# Nanobody substitutions against the phosphohistidine phosphatase SixA

Target, SixA from Cellvibrionaceae: MELFVLRHGHAEAEASSDSLRPLSATGAKEIAEIYSKCSDSLANVELILVSPYVRAQQTLSTLTDLSPHLQNVPQQTTTLLVPGASSMAIIDYLYTQATECSVGSILLVSHQPLVGTLVDSLCNLDPGCYRMGTAAMASIDADVVAAGCAELRWLRHP

Starting nanobody, numbered sequentially along the chain: DVQLVESGGGSVQAGGSLRLSCAASGKGFIPFNMGWFRQAPGKEREGVAAGNTIFDTTYYADSVKGRFTVSLDNAENTVYLQMNSLKPEDTALYYCAASVIDNDNPLRPSGYDYWGQGTQVTVSS

Predicted complex (target, then binder):
Amino acid sequence: MELFVLRHGHAEAEASSDSLRPLSATGAKEIAEIYSKCSDSLANVELILVSPYVRAQQTLSTLTDLSPHLQNVPQQTTTLLVPGASSMAIIDYLYTQATECSVGSILLVSHQPLVGTLVDSLCNLDPGCYRMGTAAMASIDADVVAAGCAELRWLRHP
Amino acid sequence: DVQLVESGGGSVQAGGSLRLSCAASGKGFIPFNMGWFRQAPGKEREGVAAGNTIFDTTYYADSVKGRFTVSLDNAENTVYLQMNSLKPEDTALYYCAASVIDNDNPLRPSGYDYWGQGTQVTVSS
């Protein structure tokens, strides 16, 4: 399985709650920049998993506005990708998609600290070895979707 | 390992009230929807009421609107069903359910992957 882990773009500081903080204008520019660096790699994505938080949803909509291919990819909104979620829970779900649903390439749109923990866990990396800033994207090659069983192909920043 | 633990079932006379509760356990488990379903003898399982934990929206079957109230305690991963003005036709086994994926109809059983054991509600005339 090929995994792409995207941290949402820069978000506004003010909202009625954290889940409602919207993507900023700076965040939208970051998404355009990371897309320009990754568009060829994303051409084979078969499924998109995205956090219900507004900034993640808007990150995805900004990305799909730039990509005709991604507009046609099935999307699942899930609490497996909210900031406080367990990396084990999303790893188990990805394993099921790979083995039971034969999904070969997935884009995840999520938040810190989860995106960092997920990359570190899958790729057996020391915590803090790689920094995932806003709109950073990691590409992971996971023949087996399990902790310590994947390889980080690249990490790109906007 | 996610577990849903229901409580509050029992017997009441028609016109009475009951309050069901269901706590979801599991480290890092964050439900998207939690809901209540019921199955009477000889009938299919049907959605009763559900709530969305992220947006605080609620959903009700037409047969229970105005009588039942669903509420969520997101800090405790707990869903409640306040059942007022109970009728004999409300007699059923009541199930708690949870999902982590958004679904198009929160009252459809097929959208839920986590289920409790059920609690009996019996309403006598």

All structures here are models, and every effect on binding is a prediction drawn from them rather than a measurement.

## Contacts along target residues T78 to L80

In the presence of V100->E, in the binder's CDR3, predicted binding appears diminished. V100 lies against target L80 and hydrogen-bonds through its backbone to T78 and T79. Glutamate preserves these contacts and adds a further bond to T79, while binder I30 loses touch with target G84. A charge beside the nonpolar L80 may cost more than the new bond returns, and the starting design remains the baseline.

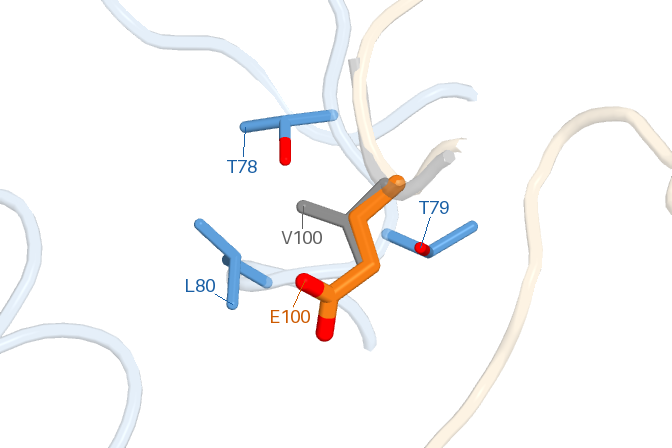
V100->E beside target T78, T79 and L80, with the old side chain in gray, the new one in orange and target residues in blue. The close-ups each come from a single predicted structure, whose polar contacts are dashed; some don't hold up in repeat predictions, and the text doesn't count them.

Against the baseline, I54->M in CDR2 is predicted to be far worse. Binder I54 rests on target P52 and T79, whereas the methionine design cannot be placed reliably on the target. Both side chains are hydrophobic, so the site may prefer a compact, branched shape to a long, flexible one.

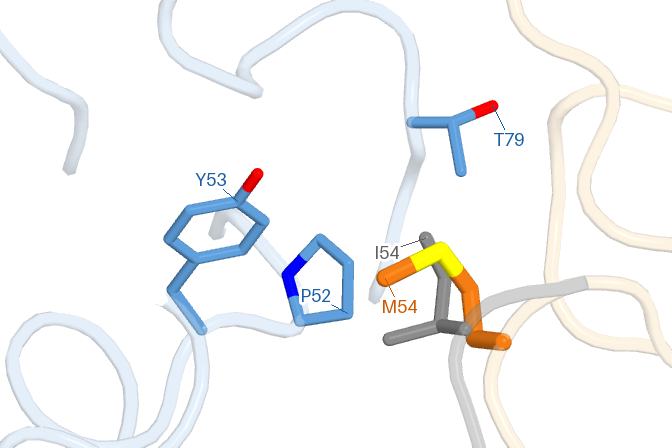
I54->M near target P52, Y53 and T79.

V100->Q seems to hurt predicted binding. Valine's contacts with target T78, T79 and L80 give way to an uncertain binding mode. Glutamine resembles glutamate but is neutral, so charge alone is unlikely to explain both results; a long polar side chain probably suits the L80 surface poorly.

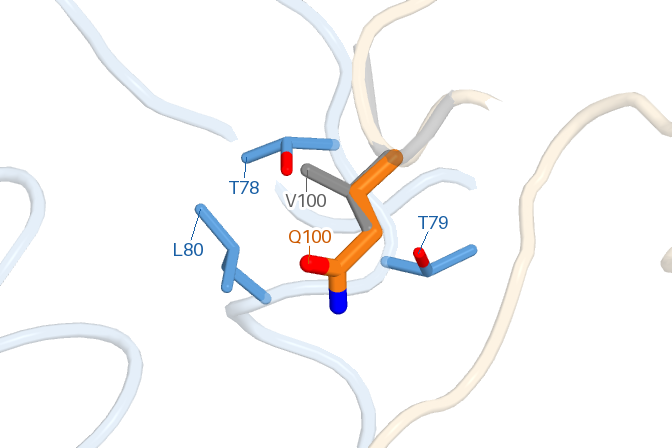
V100->Q beside target T78, T79 and L80.

Once I30->N, I54->V, V100->P and G111->A are made, the binder is expected to grip far more loosely than the baseline. No dependable arrangement emerges. In CDR1, I30 normally covers target T79, V82, G84 and A85, a largely nonpolar patch ill matched to asparagine. Proline at 100 lacks the amide hydrogen that backbone pairing can use. Valine shortens the side chain facing target P52, and binder G111 has no lasting contact. The loss cannot be assigned to any one substitution.

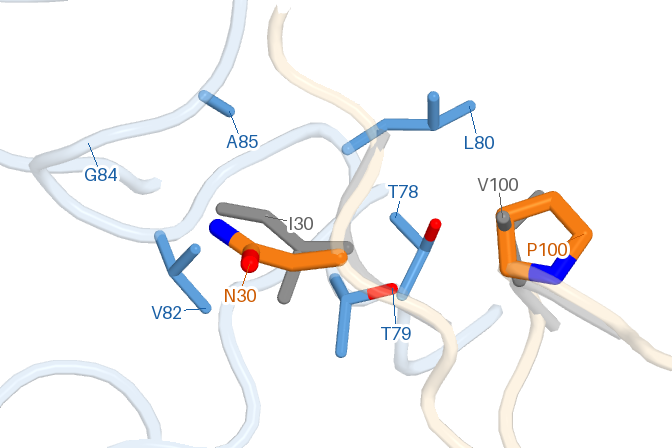
I30->N and V100->P laid onto the earlier pose, near target T78 to L80, V82, G84 and A85.

Under K27->R, G28->D, P31->V and V100->P, predicted affinity moves downward, and the docking is again uncertain. The original CDR1 residues only graze the target, K27 at S86, G28 at A85 and S86, and P31 at T79. Disrupted pairing between binder position 100 and target T79 is a plausible cause, although an altered CDR1 shape could also contribute.

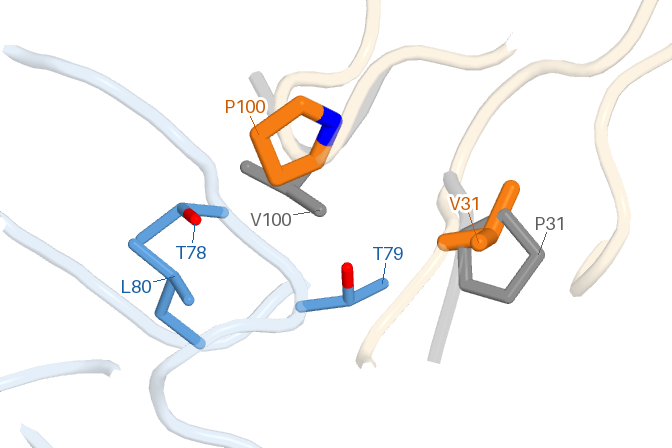
V100->P and P31->V laid onto the earlier pose, near target T78, T79 and L80.

As far as predicted binding goes, S99->T is beneficial, and this design becomes the baseline. Neither residue at this CDR3 position holds a steady target contact. The neighboring V100, however, gains an additional backbone hydrogen bond to target T79, while binder F32 loses contact with T77. Threonine's branched side chain favors an extended backbone and may steady the segment that pairs with the target.

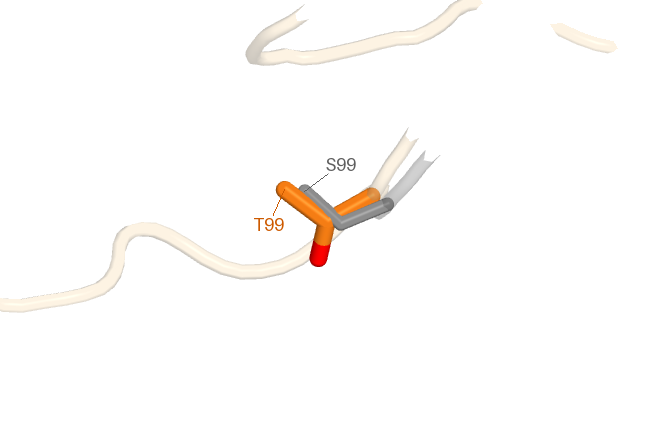
S99->T, with no target residue close enough to be drawn.

## The surface around target P52 and T77

With G28->S, P31->R, F55->H and D102->G present, modeled binding appears greatly diminished. The complex is too uncertain to assign new contacts. In the baseline, binder F55 leans on target L20 and P52, while D102 lies against T77 and pairs with its backbone. Histidine makes the former contact more polar, glycine may loosen the latter, and the CDR1 substitutions could reshape that loop. These effects cannot be separated.

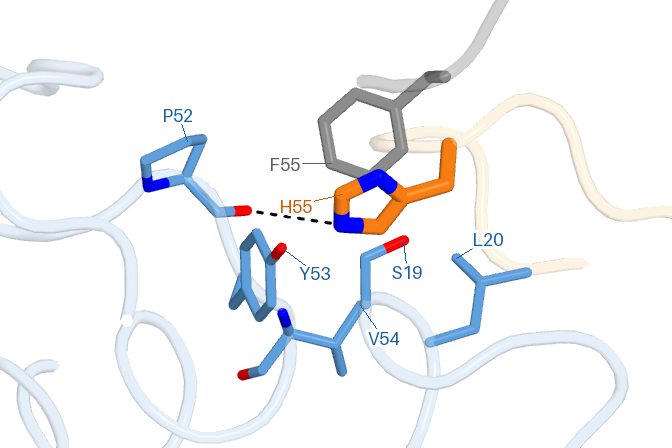
F55->H near target S19, L20, P52, Y53 and V54.

The combination of G28->A, P31->L, F55->L and G111->A is predicted to be far worse than the baseline. It has no well-defined position on the target. Leucine keeps binder position 55 hydrophobic but removes the flat ring facing target L20 and P52. The other positions contact the target little or not at all, yet replacing glycine or proline changes the shapes a loop can adopt, so the ring need not be the cause.

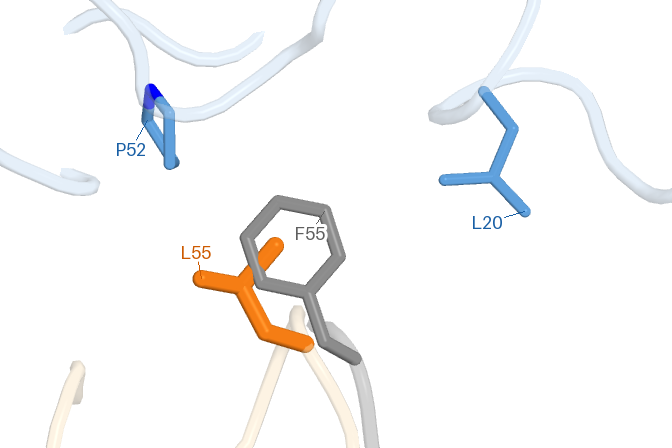
F55->L beside target L20 and P52.

F32->D, in CDR1, seems to hurt predicted binding severely. The binder's phenyl ring sits against target P52 and T79, and with aspartate the model settles on no credible complex. Aromatic rings stack well on proline, whereas a small carboxylate covers little surface and is costly to remove from water. Made alone, this substitution points to F32 as an anchor.

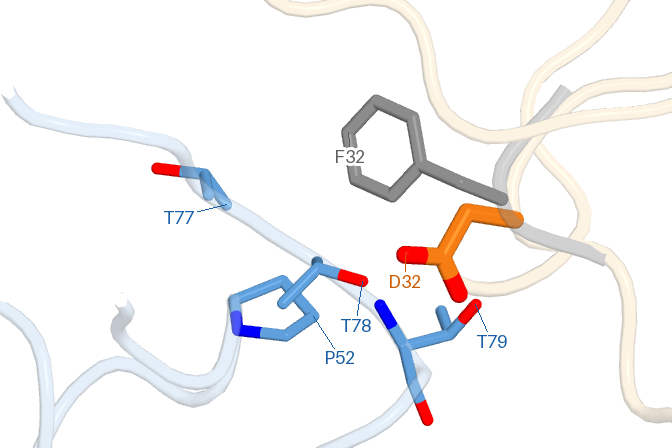
F32->D laid onto the earlier pose, near target P52, T77, T78 and T79.

Once T57->K, D102->P, D104->S and D113->N are made, the expected grip is far looser than the baseline's, with no trustworthy binding geometry. Of the replaced binder residues, only D102 steadily contacts the target. Proline could disrupt its backbone pairing with T77, though the other substitutions all shift the binder toward positive charge and may share responsibility.

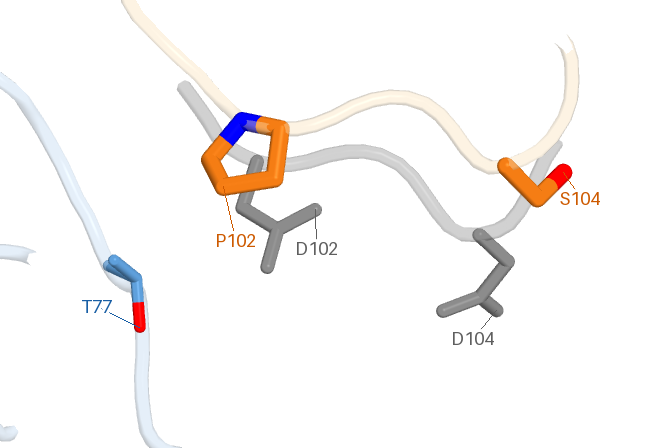
D102->P and D104->S near target T77.

Under D56->G, predicted affinity moves upward, and the substitution joins S99->T in the baseline. This CDR2 position has no persistent target contact before or after, so the contacts do not explain the gain. Glycine might relax the turn following binder I54 and F55.

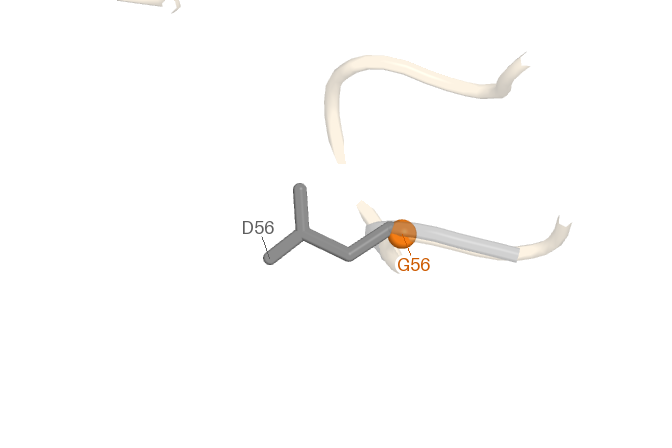
D56->G, with no target residue within drawing range.

For predicted binding, the set I30->L, P31->M, F32->R and D102->E is strongly detrimental. The binder's placement becomes unreliable. Arginine puts a charge where F32 meets target P52 and T79, echoing the aspartate design. Leucine also reshapes the contact with target V82 and A85, methionine removes a CDR1 proline, and glutamate lengthens the side chain at T77, so arginine is only the leading suspect.

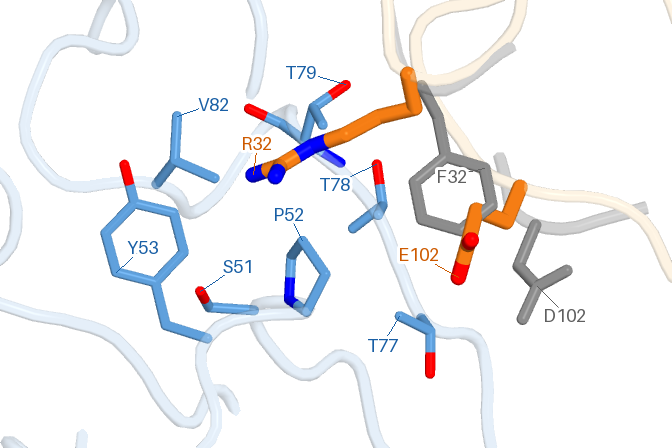
D102->E and F32->R laid onto the earlier pose, near target S51 to Y53, T77 to T79 and V82.

## CDR2 and CDR3 around the F32 contact

In the presence of N52->E, T53->F, D102->F and D104->S, predicted binding appears enhanced, and all four enter the baseline. Binder F102 keeps the backbone pairing and side-chain contact that aspartate makes with target T77, while binder F32 regains T77 and reaches T78. Binder positions 52, 53 and 104 have no stable target contact in either form. A ring may suit the methyl group of T77 better than a carboxylate does, but no design isolates that effect.

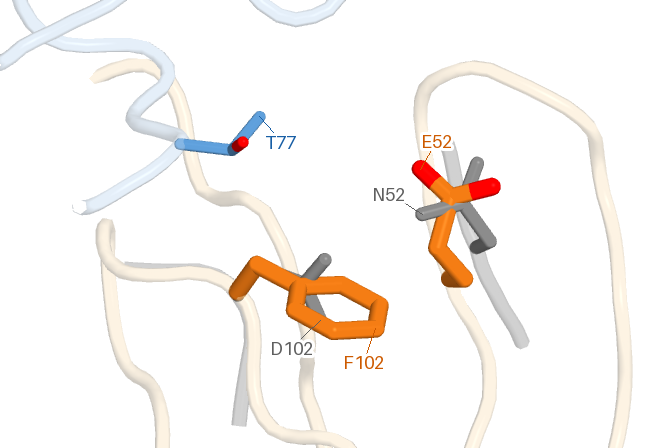
D102->F and N52->E, shown with target T77.

Compared with the baseline, I54->V is predicted to be about equivalent, and isoleucine stays. The binder's valine retains target P52 and exchanges T79 for Y53. Together with the methionine result, this suggests that branching near the backbone matters more than exact size. It also makes valine an unlikely sole cause of the earlier loss in combination.

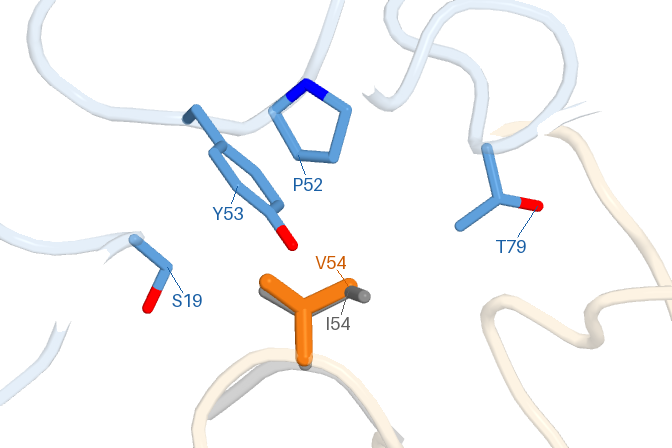
I54->V near target S19, P52, Y53 and T79.

F32->K seems to do great harm to predicted binding. Binder F32 now spans target P52, T77, T78 and T79, and the lysine design yields no convincing complex. Since both negative and positive replacements fare badly, the missing ring is a likelier explanation than the sign of the charge.

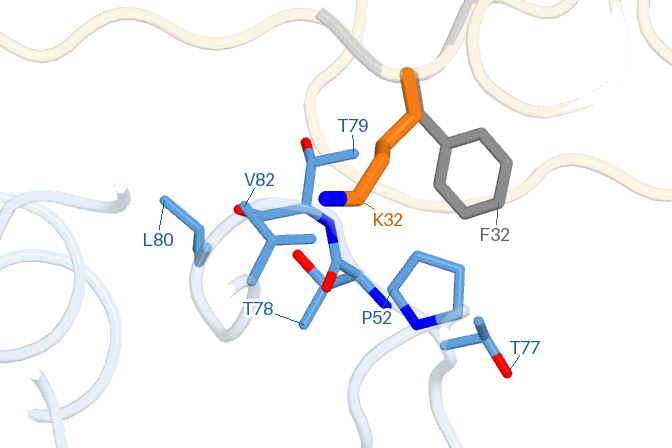
F32->K laid onto the earlier pose, near target P52, T77 to L80 and V82.

Once F32->T is made, the binder is expected to hold the target far more loosely than the baseline does. Threonine forms a hydrogen bond to target T79 but gives up the ring's packing. Binder I54 and F55 both lose target P52, and V100 loses a backbone hydrogen bond to T79. Even an uncharged replacement thus fares poorly, suggesting that the ring also supports the contacts around it.

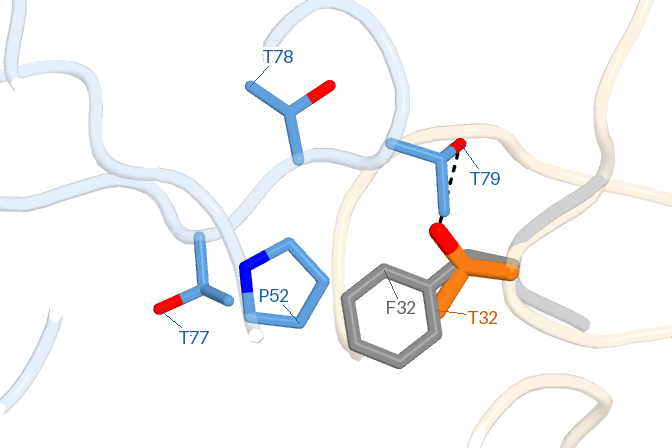
F32->T beside target P52, T77, T78 and T79.

## What the target asks of a binder

The best design carries N52->E, T53->F, D56->G, S99->T, D102->F and D104->S. It is predicted to bind far better than the starting nanobody, with a confidently modeled interface.

Its sequence is: DVQLVESGGGSVQAGGSLRLSCAASGKGFIPFNMGWFRQAPGKEREGVAAGEFIFGTTYYADSVKGRFTVSLDNAENTVYLQMNSLKPEDTALYYCAATVIFNSNPLRPSGYDYWGQGTQVTVSS

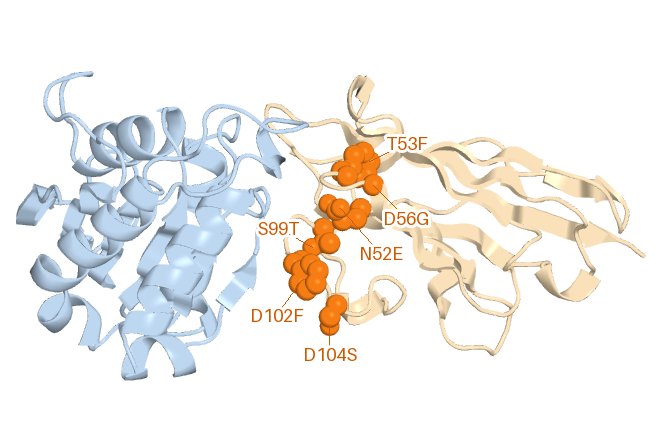
The whole final complex, with the target in pale blue, the binder in pale orange and side chains that differ from the start as orange spheres.

The predictions favor a binder that pairs its backbone with target T77 to T79 and surrounds that stretch with hydrophobic side chains. Binder position 32 shows the clearest preference, for phenylalanine across target P52 and T77 to T79. Position 54 suits isoleucine or valine against P52, and position 100 suits valine beside L80. F102 continues the pairing at T77, although its benefit is seen only in combination.

Binder I30 on target T79, V82 and A85, F55 on L20 and P52, and I101 on Y93 complete the interface. Their nonpolar character fits these surfaces, but none is tested alone. The individually favorable substitutions, T99 and G56, lie beside contact residues and probably act through loop shape.

The predictions disfavor charged or small polar residues at binder position 32, methionine at 54, and long polar residues at 100. Proline at 100 or 102 is also suspect, on evidence from combined substitutions only. On this modeled surface, an added hydrogen bond does not appear to compensate for a poorer hydrophobic fit.